The target was RelE, an addiction module toxin from Methylobacteriaceae, and the binder was a helical miniprotein of 72 residues. All structures and outcomes here were predicted computationally, and none was tested by experiment.

Target sequence: MRIYATSAFARLAGKEGVSDADLIDAVERAERGQIDGPIGKLLIKQRIARPAQGRARGFRAILAHKVGEVVVFLYLFPKSARANLTGPERAAYQDYAETLTRHTEADFARLVAERGWRQIG

Starting binder: MDEDERRMEEYYKEFKKLLKKLEDDSKYFDALDEFIDAMQEARDYEYSLKVKIEFIFKLMKKFIEKMAKKKR

Predicted structure:
């Protein structure tokens, strides 16, 4: 299982203090079927728990999940922002996740090397 | 559905028509990636603006209340 974050997600996660351990935990829970909810065939909304930050409530994120052996963090909702995507937003993320199903390991490595993506874990 | 969401839906439909003219999966992905980045920036801007407006109103309220107590 390989875990990536898009450049946009990585920027927001850094800004909000979300650690790699928090992201790995979110993926491990999703692998056990513990998700905030499905959004589409390849998309889930997932809660990111932050025990080290005083707990109770973490952030919510959009993940491309079950993209072969890959999980991609796409968007981190700001704490007080609306947690739901609009129809057009969901459609855009759905189309984006579909493209990721055709990415090879070399494609993801290039995104990390050249497009600001991060590999986590 | 509010007016902004309706307009965004129309824009995305037009964008998808343009995307379908791209023959190369790499170009298709790059165009979508740019759209997603722009969409996320728009969400971040909207959120940031709302927070700034709330902060400004809190300061204005404090100022006005202070001025009212200094009435002459």
């Amino acid at each position: 299982m390989r875990i990536y974050a898009t450049s946009a997600f990585a920027r927001l996660a850094g800004k909000e203090g979300v650690s790699d351990a928090d992201l790995i935990d979110a993926v491990e829970r999703a692998e056990r079927g513990q998700i905030d909810g499905p959004i589409g065939k390849l998309l889930i909304k997932q809660r990111i728990a932050r025990p080290a930050q005083g707990r109770a409530r973490g952030f919510r994120a959009i993940l491309a999940h079950k993209v072969g052996e890959v999980v991609v963090f796409l968007y981190l909702f700001p704490k007080s922002a609306r947690a739901n995507l609009t129809g057009p937003e969901r459609a855009a993320y759905q189309d984006y996740a579909e493209t990721l199903t055709r990415h090879t390991e070399a494609d993801f490595a290039r995104l990390v090397a050249e497009r600001g993506w991060r590999q986590i874990g | 559905m509010d007016e902004d969401e309706r307009r965004m839906e129309e824009y995305y439909k037009e964008f998808k028509k343009l995307l379908k003219k791209l023959e190369d999966d790499s170009k298709y992905f790059d165009a979508l990636d740019e759209f997603i980045d722009a969409m996320q920036e728009a969400r971040d801007y909207e959120y940031s603006l709302k927070v700034k407006i709330e902060f400004i109103f809190k300061l204005m309220k404090k100022f006005i209340e202070k001025m009212a107590k200094k009435k002459r």

The binder's first two helices lay against the target's helical stretch from Gly87 to Arg102. Helix 1 met target Pro88, Ala92 and Asp95. Helix 2 set Phe29, Leu32, Ile36 and Met39 along a largely hydrophobic surface around target Tyr93 and Tyr96, with salt bridges at either end.

## Mutant 1

Binder leucine 32 went to valine, aspartate 37 to threonine and arginine 43 to phenylalanine. Leu32 had rested on target Asp95 and Tyr96, Asp37 had grazed Ala8, and Arg43 had hydrogen-bonded to Tyr75 and the Arg82 backbone while pairing with Glu89. Computed binding went down. No reliable placement emerged, so no swap could be singled out.

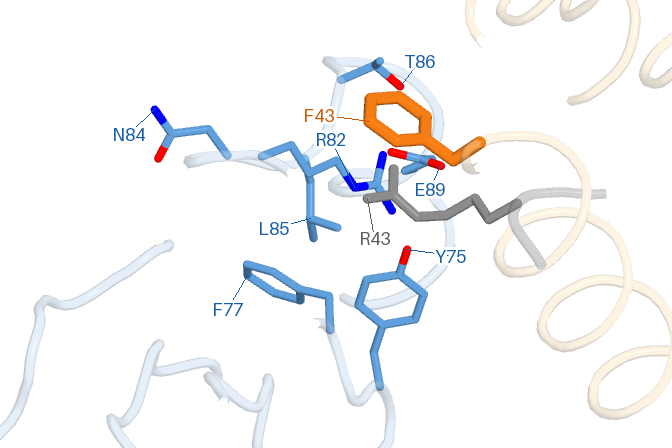
Arginine 43 to phenylalanine near target Tyr75 and Glu89, with the old side chain gray, the new one orange and target residues blue. Each close-up shows one of several predicted models, with close polar atoms joined by dashes; the text goes by what most predictions agree on, which may be fewer bonds.

## Mutant 2

This mutant changed tyrosine 12 to valine, phenylalanine 29 to threonine and aspartate 33 to phenylalanine. Tyr12 had covered target Ala91 and Ala92 and hydrogen-bonded to Asp95. Phe29 had nestled among Tyr96, Leu100, His103 and Leu111, while Asp33 engaged Tyr96 and Arg115. Predicted affinity decreased sharply. The pose became uncertain, plausibly because two aromatic anchors and a salt bridge went together.

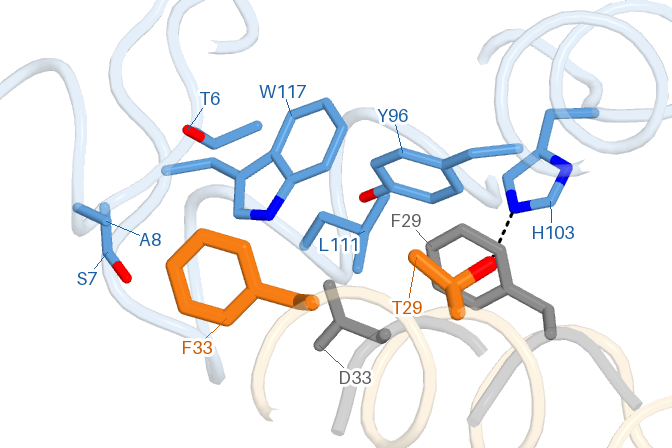
Phenylalanine 29 to threonine and aspartate 33 to phenylalanine, near target Tyr96, His103 and Trp117.

## Mutant 3

Isoleucine 36, which lay against target Ala92, Tyr93 and Tyr96, became leucine. Arginine 43, beside Tyr75 and Glu89, became methionine, and tyrosine 47, against Pro78, Ser80 and Ala81, became arginine. Computed binding was essentially unchanged, and the start was kept. Leu36 held the same partners, Met43 retained only nonpolar contact, and Arg47 met target Phe77. Arg43's polar bonds seemed dispensable in this combination.

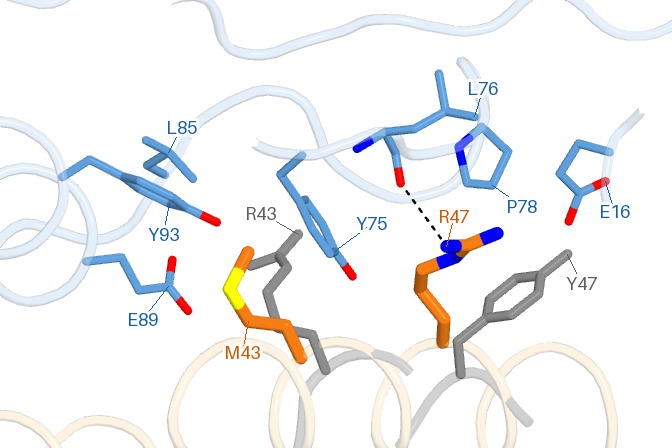
Arginine 43 to methionine and tyrosine 47 to arginine, near target Tyr75, Pro78 and Glu89.

## Mutant 4

The swaps were glutamate 5 to aspartate, aspartate 33 to glutamate and glutamate 41 to aspartate. Glu5 had touched target Thr86 and hydrogen-bonded to the Gly87 backbone, Asp33 had bonded to Tyr96 and Arg115, and Glu41 had no lasting partner. The mutant came out behind in the prediction. Asp5, perhaps too short, lost the backbone bond. Glu33 kept its salt bridge but hydrogen-bonded to target Trp117 instead of Tyr96, and Asp41 brushed Arg11.

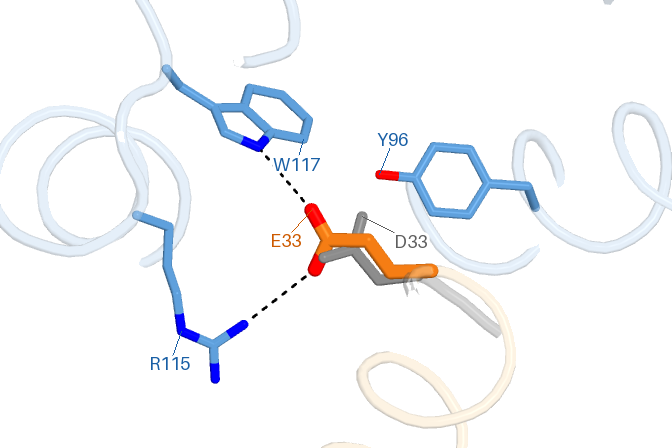
Aspartate 33 to glutamate, with target Tyr96, Arg115 and Trp117.

## Mutant 5

Tyrosine 12 to valine and isoleucine 36 to leucine, both beside target Ala92, were combined with glutamine 40 to glutamate. Gln40 had lain against target Tyr75 and Tyr93, hydrogen-bonding to Tyr93 and the Leu74 backbone. The swaps were predicted to weaken binding greatly. No dependable pose was found. Leu36 had been tolerated earlier, so suspicion fell on the missing Tyr12 ring and on Glu40, which cannot donate a hydrogen bond as an amide does.

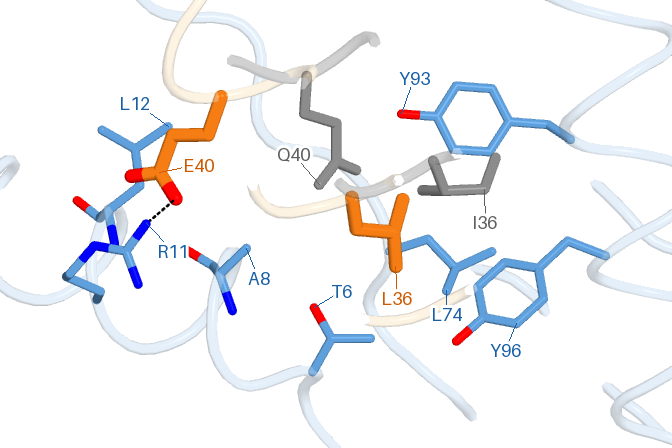
Glutamine 40 to glutamate and isoleucine 36 to leucine, near target Leu74, Tyr93 and Tyr96.

## Mutant 6

Glutamate 5 went to alanine, isoleucine 36 to methionine and glutamate 41 to glutamine. Glu5 had bonded to the target's Gly87 backbone, Ile36 had sat by Tyr93 and Tyr96, and Glu41 had been free. Predicted affinity decreased. The placement was unreliable, though alanine necessarily gave up Glu5's hydrogen bond, which may have contributed.

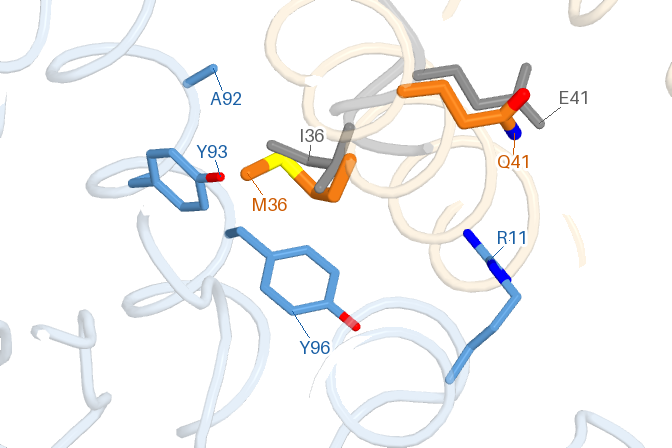
Isoleucine 36 to methionine and glutamate 41 to glutamine, with target Arg11, Tyr93 and Tyr96.

## Mutant 7

In helix 3, leucine 49 became aspartate, isoleucine 53 phenylalanine and phenylalanine 57 alanine. None had touched the target consistently. Computed binding went up, and this became the best design so far. Phe53 reached target Thr86, while Asp49 and Ala57 stayed clear. Binder Arg43 lost its bond to the target's Arg82 backbone and its packing against Glu89. The new ring contact or altered packing within the binder could have helped.

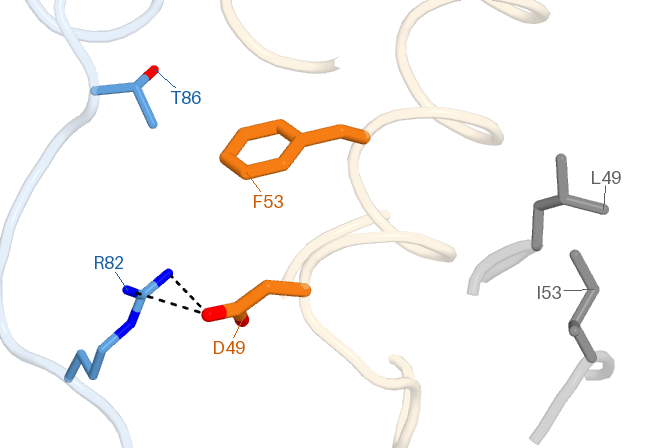
Isoleucine 53 to phenylalanine and leucine 49 to aspartate near target Arg82 and Thr86, with the old binder overlaid on the new pose.

## Mutant 8

The only swap was phenylalanine 29 to leucine, in the pocket formed by target Tyr96, Leu100, His103 and Leu111. It was predicted to diminish binding. Leu29 kept Tyr96 and His103 and added Thr99, but lost both leucines. The smaller side chain probably filled the pocket less well than a flat ring.

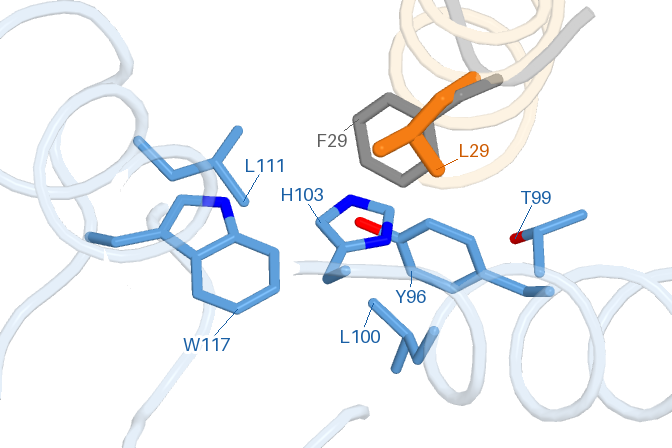
Phenylalanine 29 to leucine, among target Tyr96, Leu100, His103 and Leu111.

## Mutant 9

Phenylalanine 29 to leucine, in the same pocket, was joined by aspartate 25 to glutamate and aspartate 30 to isoleucine. The aspartates had formed salt bridges with target Arg102 and Arg115, respectively. This combination came out behind in the prediction. Leu29 kept the ring's partners this time, but Glu25 merely leaned on His103 and Ile30 on Arg115. Binder Glu34 picked up Arg115 and Arg43 gained hydrogen bonds, apparently without compensating.

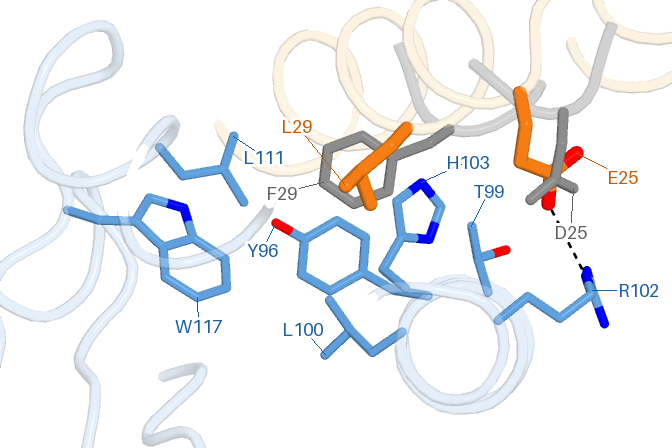
Phenylalanine 29 to leucine and aspartate 25 to glutamate, near target Tyr96, Arg102 and His103.

## Mutant 10

Lysine 16, which formed a salt bridge with target Asp95, was changed to isoleucine. Predicted affinity increased, and Ile16 was carried forward with the helix 3 swaps. It only skimmed Asp95, so the contacts did not explain the gain. Salt bridges exposed to water often contribute little, as may have been true here.

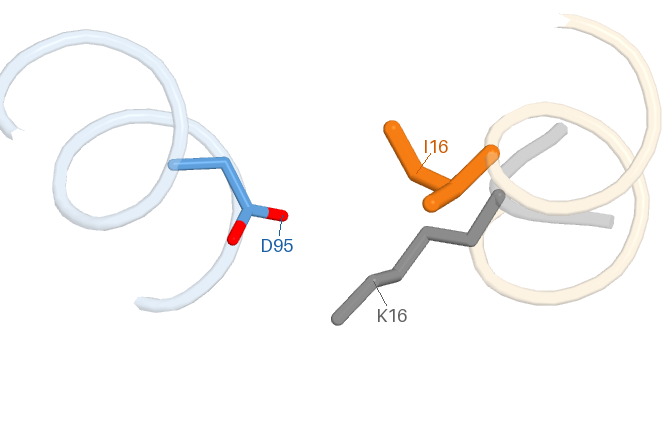
Lysine 16 to isoleucine, beside target Asp95.

## Mutant 11

The swaps were glutamate 9 to threonine, phenylalanine 29 to leucine and methionine 39 to glutamine. Glu9 had brushed target Pro88, Phe29 had filled the Leu100 pocket, and Met39 had lain across Glu89, Ala92 and Tyr93. Computed binding went down steeply. The pose shifted: Leu29 lost target Leu100, Gln39 only grazed Pro88 and Glu89, and binder Leu32 left Asp95. Thr9 still brushed Pro88. A polar amide on this hydrophobic face may have compounded the cost of Leu29.

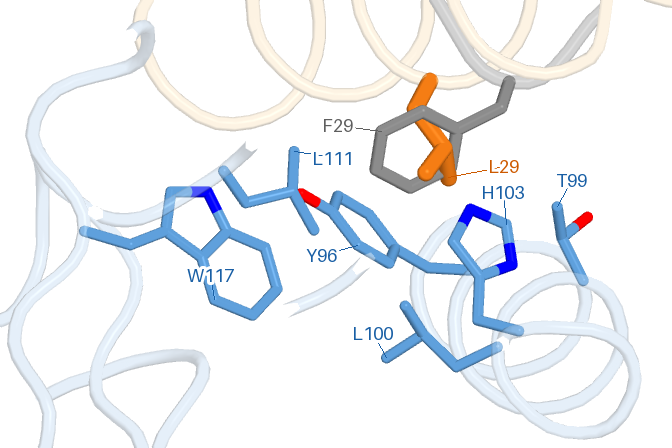
Phenylalanine 29 to leucine, with target Tyr96, Thr99, Leu100 and His103.

## Mutant 12

Serine 26, which had no regular target partner, became asparagine. This lone swap was predicted to weaken binding substantially. Asn26 made only faint contact with target Asp107 and Arg110, which did not account for so large a loss.

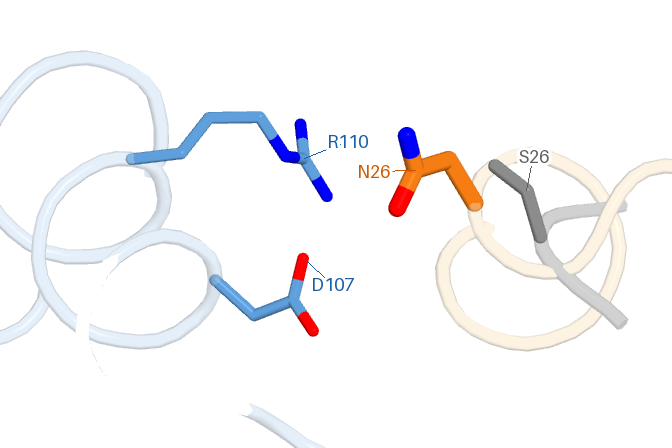
Serine 26 to asparagine, near target Asp107 and Arg110.

## Mutant 13

Glutamate 9 went to serine, aspartate 25 to tyrosine and aspartate 37 to asparagine. Asp25 had paired with target Arg102, while Glu9 and Asp37 lightly touched Pro88 and Ala8. The prediction put this mutant behind the best design so far. The light contacts persisted, and Tyr25 spread over target Thr99, Arg102 and His103, adding hydrogen bonds. These may not have repaid the lost charge pair.

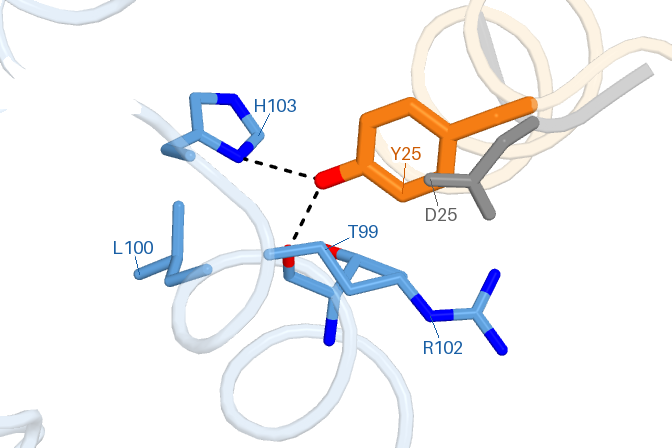
Aspartate 25 to tyrosine, with target Thr99, Arg102 and His103.

## Mutant 14

Aspartate 44, then hydrogen-bonded to target Tyr75, was changed to glutamate. Predicted affinity decreased. The longer side chain traded that bond for a salt bridge with target Arg11, and binder Glu9 settled against Pro88. The shorter acid seemed better suited to the space beside Tyr75.

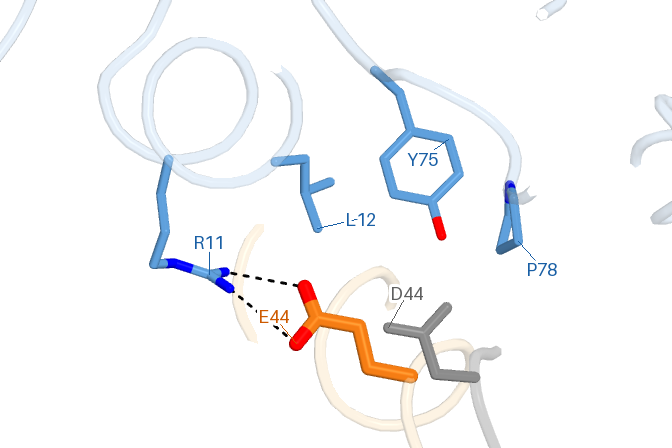
Aspartate 44 to glutamate, near target Arg11 and Tyr75.

## Mutant 15

Glutamine 40 became tryptophan. Gln40 had touched target Tyr75 and hydrogen-bonded to Tyr93 and the Leu74 backbone. The mutant came out far behind in the prediction. Trp40 kept both tyrosines but lost the backbone bond, while binder Met39 and Arg43 lost their packing against Tyr93 and Tyr75, respectively. The bulky ring probably disturbed a site suited to a slender amide.

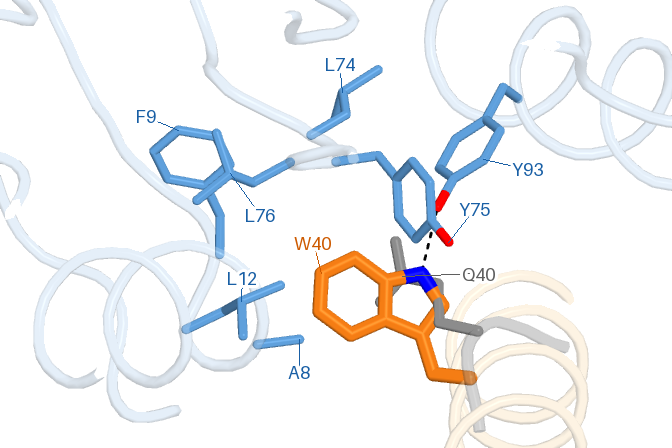
Glutamine 40 to tryptophan, among target Leu74, Tyr75 and Tyr93.

## Mutant 16

This mutant took glutamate 9 to methionine, glutamate 14 to lysine and aspartate 33 to glutamate. Glu9 had grazed target Pro88, Glu14 had no steady partner, and Asp33 had bonded to Tyr96 and Arg115. The set was predicted to boost binding and became the best design so far. Met9 lay against target Gly87 and Pro88, Lys14 stayed free and Glu33 kept both bonds, though binder Met39 lost Tyr93. Nonpolar cover for the proline was a plausible cause, but no mutant isolated it.

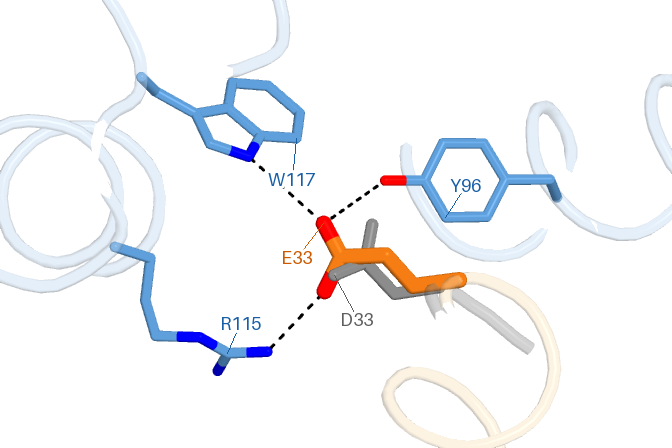
Aspartate 33 to glutamate, beside target Tyr96, Arg115 and Trp117.

## Mutant 17

Serine 26 went to asparagine, aspartate 44 to glutamate and lysine 52 to methionine. Ser26 had been free, Asp44 had by now only brushed target Leu12 and Tyr75, and Lys52 had skimmed Glu89. Computed binding went down. Asn26 found no partner, Glu44 grazed target Arg11 and Met52 rested on Glu89. Binder Asp49 gained a salt bridge to target Arg82, but Glu33 lost its Tyr96 hydrogen bond. Asn26 and Glu44, each unfavorable alone, were the likeliest causes.

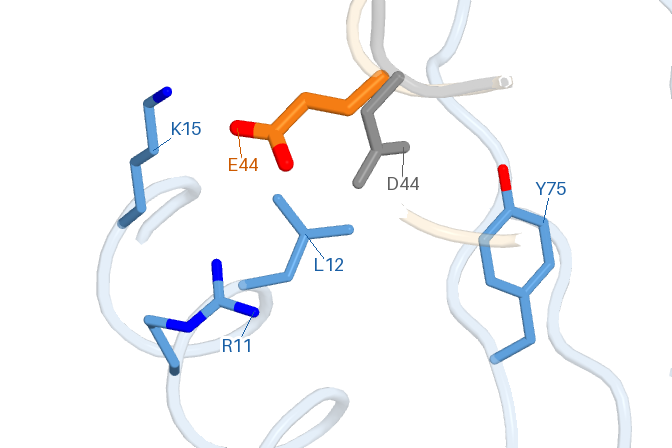
Aspartate 44 to glutamate, with target Arg11, Leu12 and Tyr75.

## The final design

Mutant 16 was the overall best, far ahead of the start in the prediction and with a confidently modelled interface. It carried Met9, Lys14, Ile16, Glu33, Asp49, Phe53 and Ala57.

Final binder: MDEDERRMMEYYKKFIKLLKKLEDDSKYFDALEEFIDAMQEARDYEYSDKVKFEFIAKLMKKFIEKMAKKKR

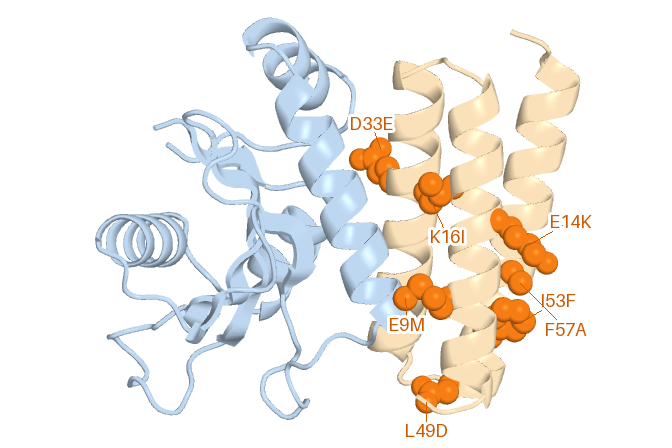
The final complex, with the target pale blue, the binder pale orange and side chains that differ from the start as orange spheres.

## What the target wanted

The predictions favored a hydrophobic binder face along the target's helix. Phe29 filled the pocket by target Leu100 and Leu111, while binder Tyr12, Leu32, Phe35, Ile36 and Met39 covered the surface around Ala92 and Tyr96. Single swaps supported an aromatic ring over leucine at 29, a slender amide at 40 for the target's Leu74 backbone and Tyr93, serine at 26 and the shorter acid at 44.

Around that face, the best design kept binder Glu5 at the target's Gly87 backbone and acids at 25, 30 and 33 facing target Arg102 and Arg115. Isoleucine was favored over lysine at 16. Methionine at 9 and the helix 3 swaps were supported only in combination.

The predictions argued against bulk at 40, asparagine at 26 and glutamate at 44, and, less directly, against shrinking Tyr12 or making position 39 polar. An added salt bridge or hydrogen bond did not by itself signal stronger predicted binding.